Tuning a minibinder against a Clavibacter 2'-5' RNA ligase family protein

The target is a 2'-5' RNA ligase family protein from Clavibacter, possibly a single domain of it. Its site spans several strands and the loops and helices around them. A 69-residue minibinder covers this site with one strand, three helices and their connecting loops. All structures and outcomes here are computed, and every statement about binding comes from a predicted interface, with nothing measured.

Target sequence: MWRALADAGIPSLADHAGTTNRPHVTLLAAHGLGGSGDDAVRGIVASAPLPTLRLGGLLVFGVPPRGLVLARQVVVDEALLALHGRIHAAVDSSLAEPTADGDDADDDGDPVEVVPHTRPGSWTPHVSLALRLTTEQLGEAVAALGRMDPLDAPAAGLRRWDPRDRTTTELA

Starting binder: QRSAADYTYLALPLLPSPDDPNESETEKEMRRLIELFEAKGDYAAAKAVRRLLYGDGYGDGYADAYADQ

The predicted pose of the binder on its target:
Amino acid sequence: MWRALADAGIPSLADHAGTTNRPHVTLLAAHGLGGSGDDAVRGIVASAPLPTLRLGGLLVFGVPPRGLVLARQVVVDEALLALHGRIHAAVDSSLAEPTADGDDADDDGDPVEVVPHTRPGSWTPHVSLALRLTTEQLGEAVAALGRMDPLDAPAAGLRRWDPRDRTTTELA
Amino acid sequence: QRSAADYTYLALPLLPSPDDPNESETEKEMRRLIELFEAKGDYAAAKAVRRLLYGDGYGDGYADAYADQ
């Protein structure tokens, strides 16, 4: 029964209980990345507490006529920057190891490609609120949200989403 | 360039607000946006917010905004 409601696009309790895509901050996005770096990432997050995420005002990404993205700013502090850099270094190191079978390449054998704007030096941490907005919709959304007080939000963990098998792996 | 749906994500999920164990303030903000867009008949925008909030595997709206370029 609950699957039929989800298939019709109506939100339900089963969707809430089964979803992995709650509000979150993306540290790294990549094509073709599997689990080869997972143990190194687990080591990083076991060695220090995850940072408290400090939510600020609003950000807009994208350009007209493509849809705009409305997001909440995440303040970049030293703890968050250090975690981000260490995660990328661990992933880069795992990809540099030679393997005969190409464990982290896609089915066509293409190399893993890290999305450039998620890399250190280019990263703007955020929590996405809405996608594919027009300029008019963006203005209406900002007005409807009203006062955006600063908010501290502890991280619930660290997870890796793999689109190939549609699974989530908990790394912290 | 690839679609954002084809990416692996490493992400930090947010905990719910201390005042509400079932829903964070950010989730409440997204629900307000869903209600706004439905009331205005902007059903594609409402659906996109629903996918961010309730869907599987979406990691980064920033990547989605630029992935098809």

Mutations are always in the binder, and each variant is built on and compared with the current lead, the best design so far.

1. What happens when L10F, L52D and Y54F come together? Predicted affinity falls. In the strand, F10 keeps its backbone pairing and reaches more target side chains, while F54 in helix 2 adds the target's S12. Nearby, L52 lay against target residues S128 to L131, but D52 holds only L131. A charge on that largely nonpolar patch may be costly, though no mutation is isolated.

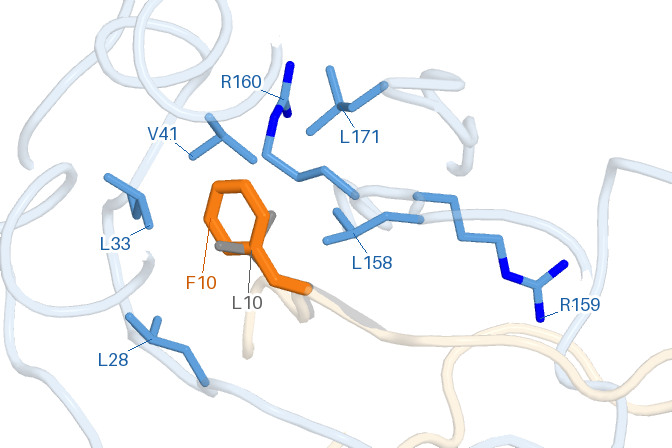
L10F, with the old side chain gray, the new one orange and target residues, including L28, L33 and R160, blue. The close-ups each come from a single predicted structure, whose polar contacts are dashed; the description keeps to bonds found in a majority of the models.

2. What does R2Y do in the binder's first loop? It is predicted to be harmless, with no clear gain, and is not kept. Tyrosine still rests on the target's H31 but gives up a hydrogen bond to it and salt bridges to D106 and D110, suggesting that these polar links add little.

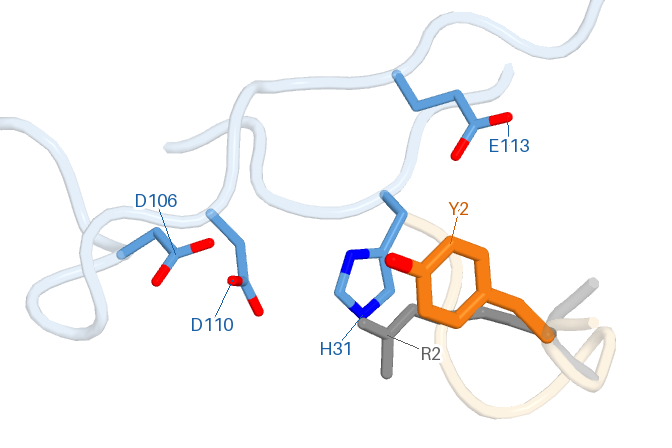
R2Y beside the target's H31, D106 and D110.

3. How do E29Q, F37S and R51Y fare? The variant scores below the current lead. In helix 1, neutral Q29 loses the salt bridge to the target's R72, and small S37 loses the ring's contacts with L133 and Q137. Position 51 keeps its backbone bond to the target's N21, so the helix 1 losses seem the likelier causes.

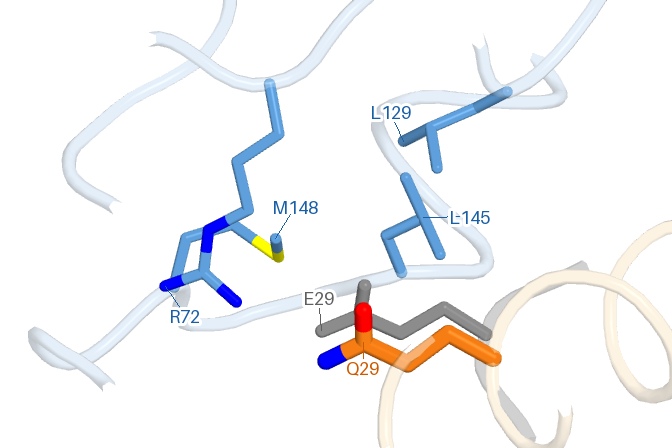
E29Q with the target's R72, L145 and M148.

4. What about D56Q, in the loop after helix 2? Predicted affinity rises, and this variant becomes the current lead. Glutamine still lies against the target's W161 and trades a salt bridge with R166 for a hydrogen bond. A neutral amide may sit more comfortably than a charge beside that aromatic ring.

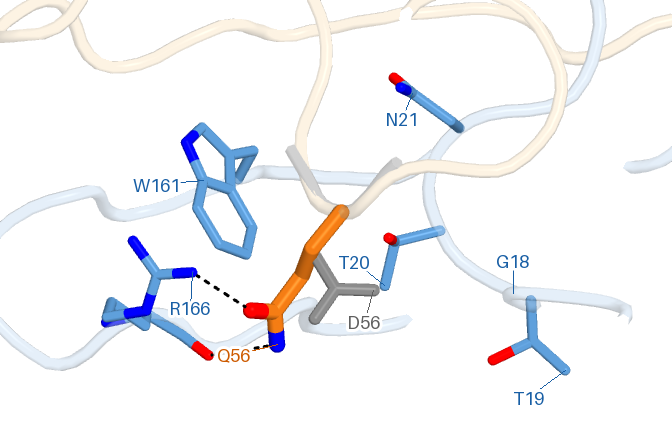
D56Q near the target's N21, W161 and R166.

5. Does E38L in helix 1 make a difference? It is predicted to be harmful. Glutamate had no lasting target partner, whereas leucine reaches the target's L5. The added contact does not explain the drop, which might instead reflect the loss of a charge from the binder's helix.

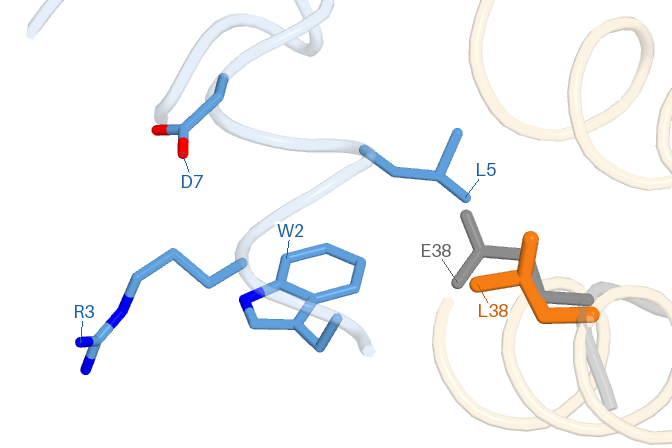
E38L with the target's W2, R3, L5 and D7.

6. What follows from R50H in helix 2? It scores about level with the current lead, which stays in place. Histidine meets the target's H16, where arginine made no consistent contact, but the binder's R51 loses a backbone hydrogen bond to the target's N21. The changes may offset each other.

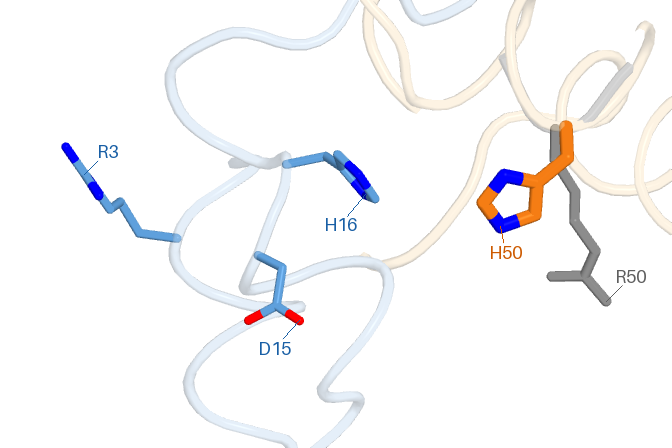
R50H beside the target's R3, D15 and H16.

7. How does the binder respond to L12S, L14F and D60Y? By the model, it is far less likely to bind. It can no longer be placed reliably, so its new contacts are unknown. L12 had nestled among the target's L27, L53, A155 and L158, a setting that probably suits polar serine poorly. The bulky rings at 14 and 60 could also contribute.

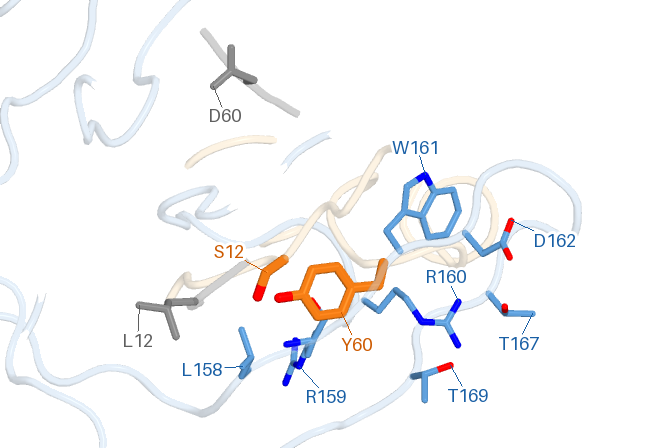
D60Y and L12S laid onto the earlier design's pose, with target residues including L158, R159 and W161.

8. What comes of Y7R, P16F and A67D? The variant scores above the current lead, and all three mutations carry forward. Just before the strand, R7 exchanges tyrosine's contacts with the target's A29, A30 and V115 for a hydrogen bond to H31. After the strand, F16 leans on the target's R22, which proline only grazed. D67 in helix 3 hardly reaches the target. Either new loop interaction could help, but the credit cannot be divided.

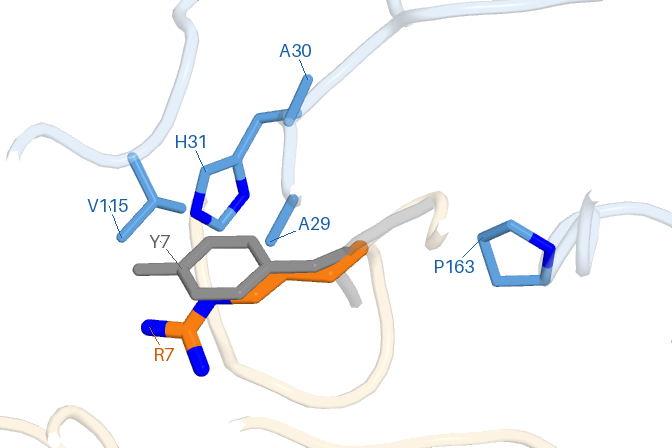
Y7R with the target's A29, A30, H31 and V115.

9. What is the effect of L15A, just past the strand? It is predicted to be helpful and joins the current lead. Alanine keeps the backbone bond to the target's P154 and the contacts with P154 and A156. The binder's L14 gains a hydrogen bond to the target's R22, and its E27 gains one to H16. Perhaps the smaller side chain lets other residues settle closer.

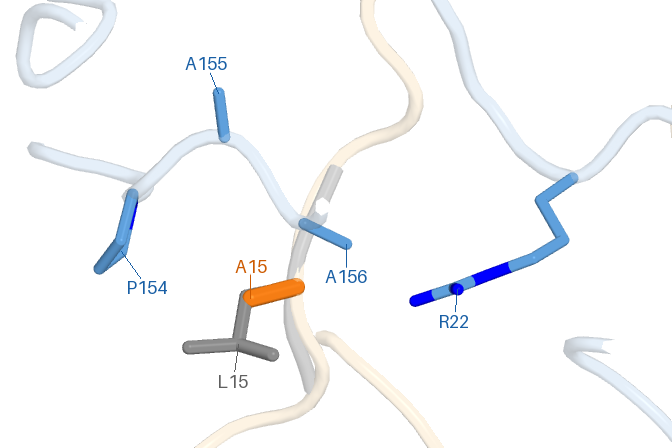
L15A beside the target's R22, P154 and A156.

10. How does D60V play out in the loop before helix 3? Predicted affinity falls. In the current lead, aspartate hydrogen bonds to the target's H117. Valine's side chain cannot do this and finds no stable partner, which suggests that the spot calls for a polar group.

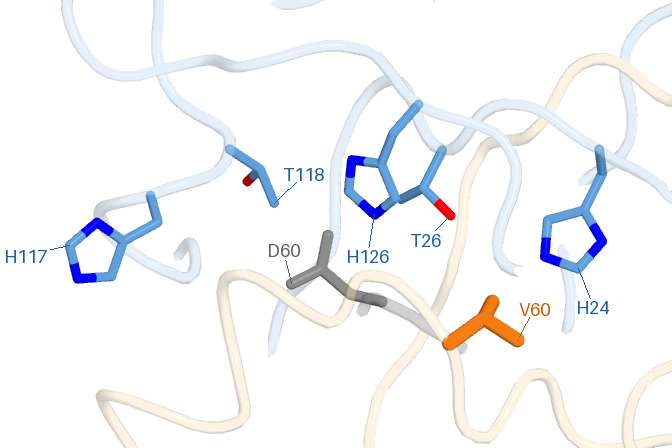
D60V with the target's T26, H117 and H126.

11. And A11V, in the middle of the strand? It scores below the current lead. Valine keeps the backbone pairing and extends its packing from the target's H24 to T26 and R159. However, the binder's Y9 loses touch with the target's T26, so the branched side chain may crowd a space that alanine already fits.

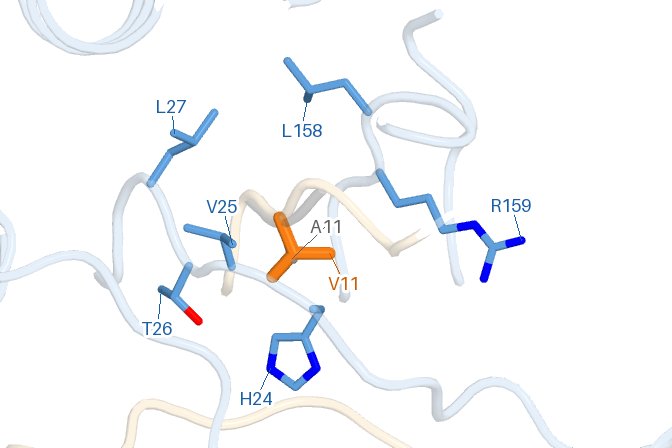
A11V among the target's H24, T26 and R159.

12. Where does Y58W, in the loop between helices 2 and 3, leave the design? The model makes it less likely to bind. Tryptophan gains a side-chain hydrogen bond to the target's N21, but loses tyrosine's bond to R159 and its contact with W161. Tyrosine's smaller ring and hydroxyl appear to match these neighbours better.

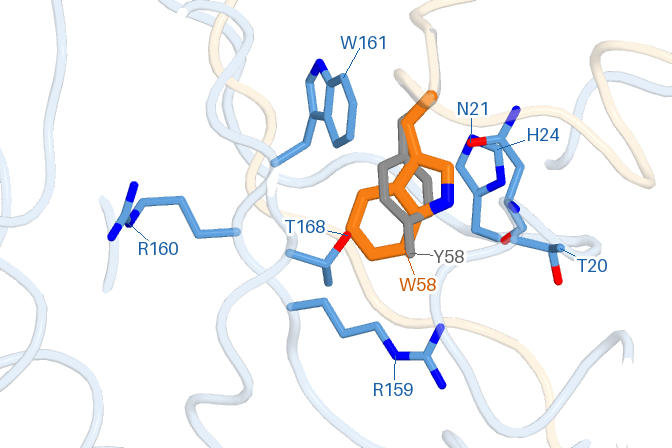
Y58W with the target's N21, H24, R159 and W161.

13. What does D60S do? It is predicted to be harmful. Serine only brushes the target's H117 and its neighbours, and aspartate's hydrogen bond is gone. Taken with D60V, this suggests that polarity alone is insufficient, and that aspartate's reach or charge matters.

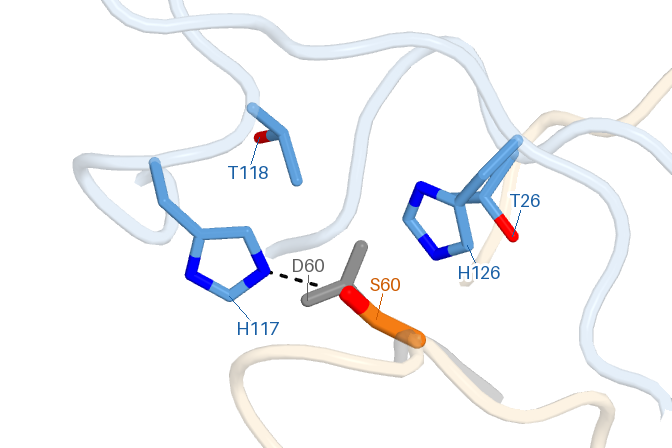
D60S near the target's T26, H117, T118 and H126.

14. What if S3D, T8I and L53M are combined? Predicted affinity falls sharply, and the binder shifts position. T8 had paired with the target's A30, but I8 pairs with L27 and L28, the former partners of the binder's L10, as though the strand has slid by two residues. D3 gains a backbone bond to the target's H31, while M53 in helix 2 loses one to R22. No single mutation can be blamed.

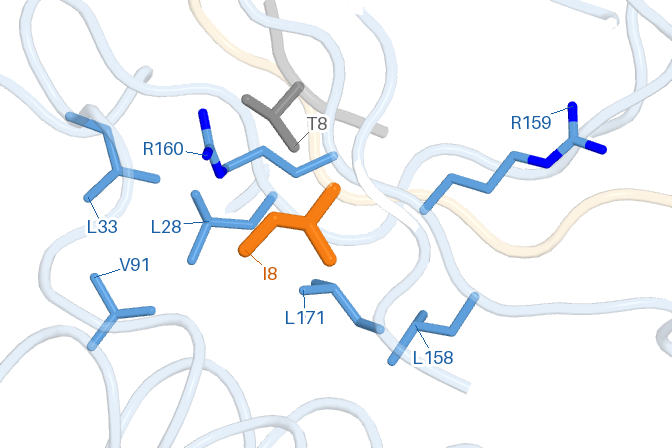
T8I, with the old binder laid onto the new pose, near the target's L28, L33 and R160.

15. How does L53F fare alone? It scores far below the current lead. The binder's leucine lay against the target's R22 and P23 and formed a backbone bond with R22. Phenylalanine loses all of this and merely skims N21. Since methionine also lost these contacts, leucine's shape probably matters for seating helix 2 against this target loop.

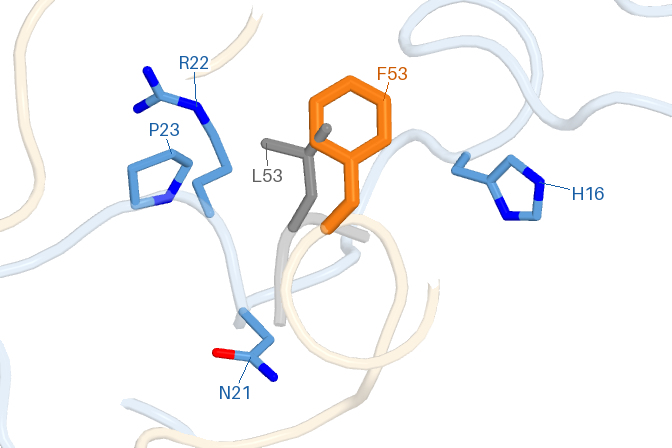
L53F beside the target's N21, R22 and P23.

16. What do L12I, G59D and D60F do together? They are predicted to be harmful. I12 keeps its strand pairing but loses the target's L53 and L158. D59 gives up glycine's backbone bond to the target's T26, and F60 swaps the H117 hydrogen bond for contact with L131. Any of these losses could contribute.

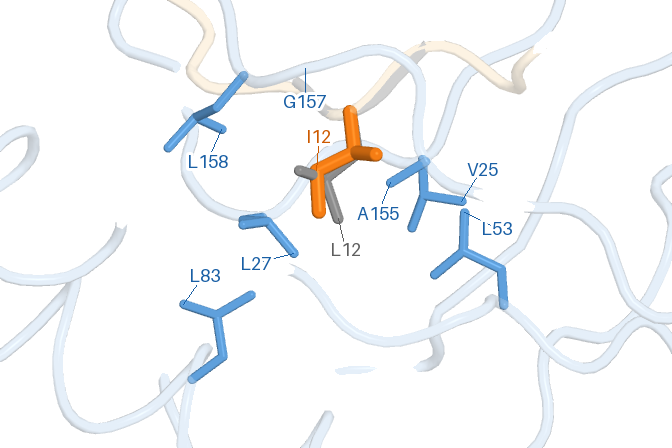
L12I among the target's L27, L53, A155 and L158.

17. What is the result of L10A in the strand? By the model, the variant is far less likely to bind. Backbone bonds to the target's L27 and L28 survive, but alanine lacks leucine's packing against L28 and R160. The binder's Y9 also loses packing against the target's T26 and W161. Strand pairing here seems to need side-chain support.

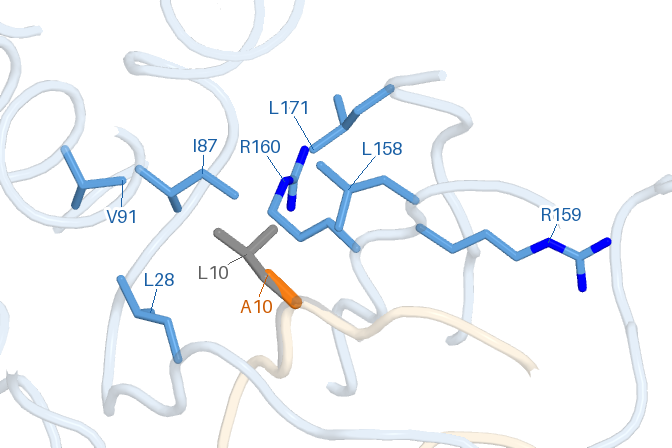
L10A with the target's L28, L158 and R160.

18. How does F16M compare, in the loop after the strand? Predicted affinity falls. Phenylalanine touches both H16 and R22 of the target in the current lead, whereas methionine keeps only R22. A flat ring may bridge the two better than a flexible chain.

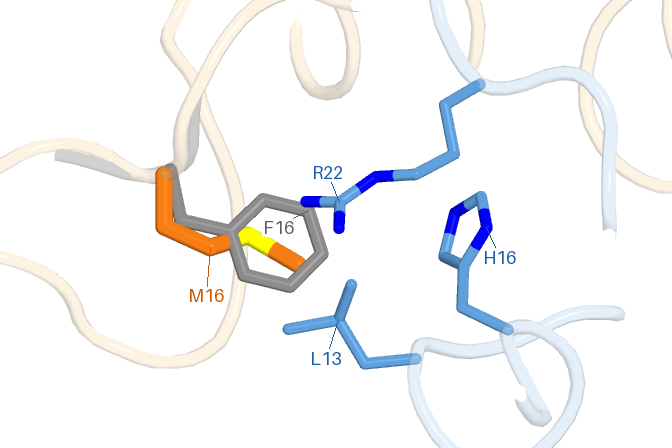
F16M beside the target's L13, H16 and R22.

The best design overall is variant 9, which carries Y7R, L15A, P16F, D56Q and A67D. It scores far above the starting binder, and its interface is predicted with confidence.

Final binder: QRSAADRTYLALPLAFSPDDPNESETEKEMRRLIELFEAKGDYAAAKAVRRLLYGQGYGDGYADAYDDQ

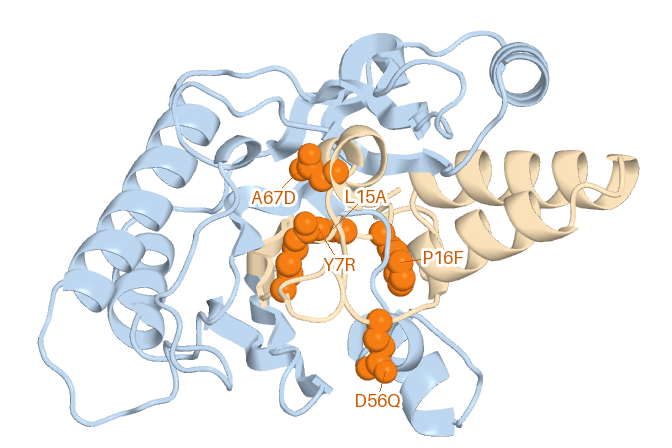
The whole final complex, with the target pale blue, the binder pale orange and side chains that differ from the start as orange spheres.

For this target, the predictions favor a binder strand at positions 8 to 13 that pairs with target backbone on both sides. They favor leucine at 10 and small alanine at 11. Keeping T8 and L12 also looks prudent, though that evidence comes from combined mutations. In the following loop, alanine is preferred to leucine at 15, and an aromatic ring at 16 spans the target's H16 and R22.

Further along the binder, the model prefers leucine at 53 against the target's R22 and P23, neutral glutamine at 56, tyrosine at 58 for R159, and aspartate at 60 for H117. Combined mutations more tentatively support the binder's acidic E29, nonpolar F37 and L52, and glycine at 59. Positions 2 and 50 each tolerate the one substitution tried.

The predictions argue most strongly against trimming position 10 to alanine or placing phenylalanine at 53. They also disfavor extra bulk at 11 or 58, leucine at 38, and loss of the aspartate at 60, even where the replacement makes new contacts.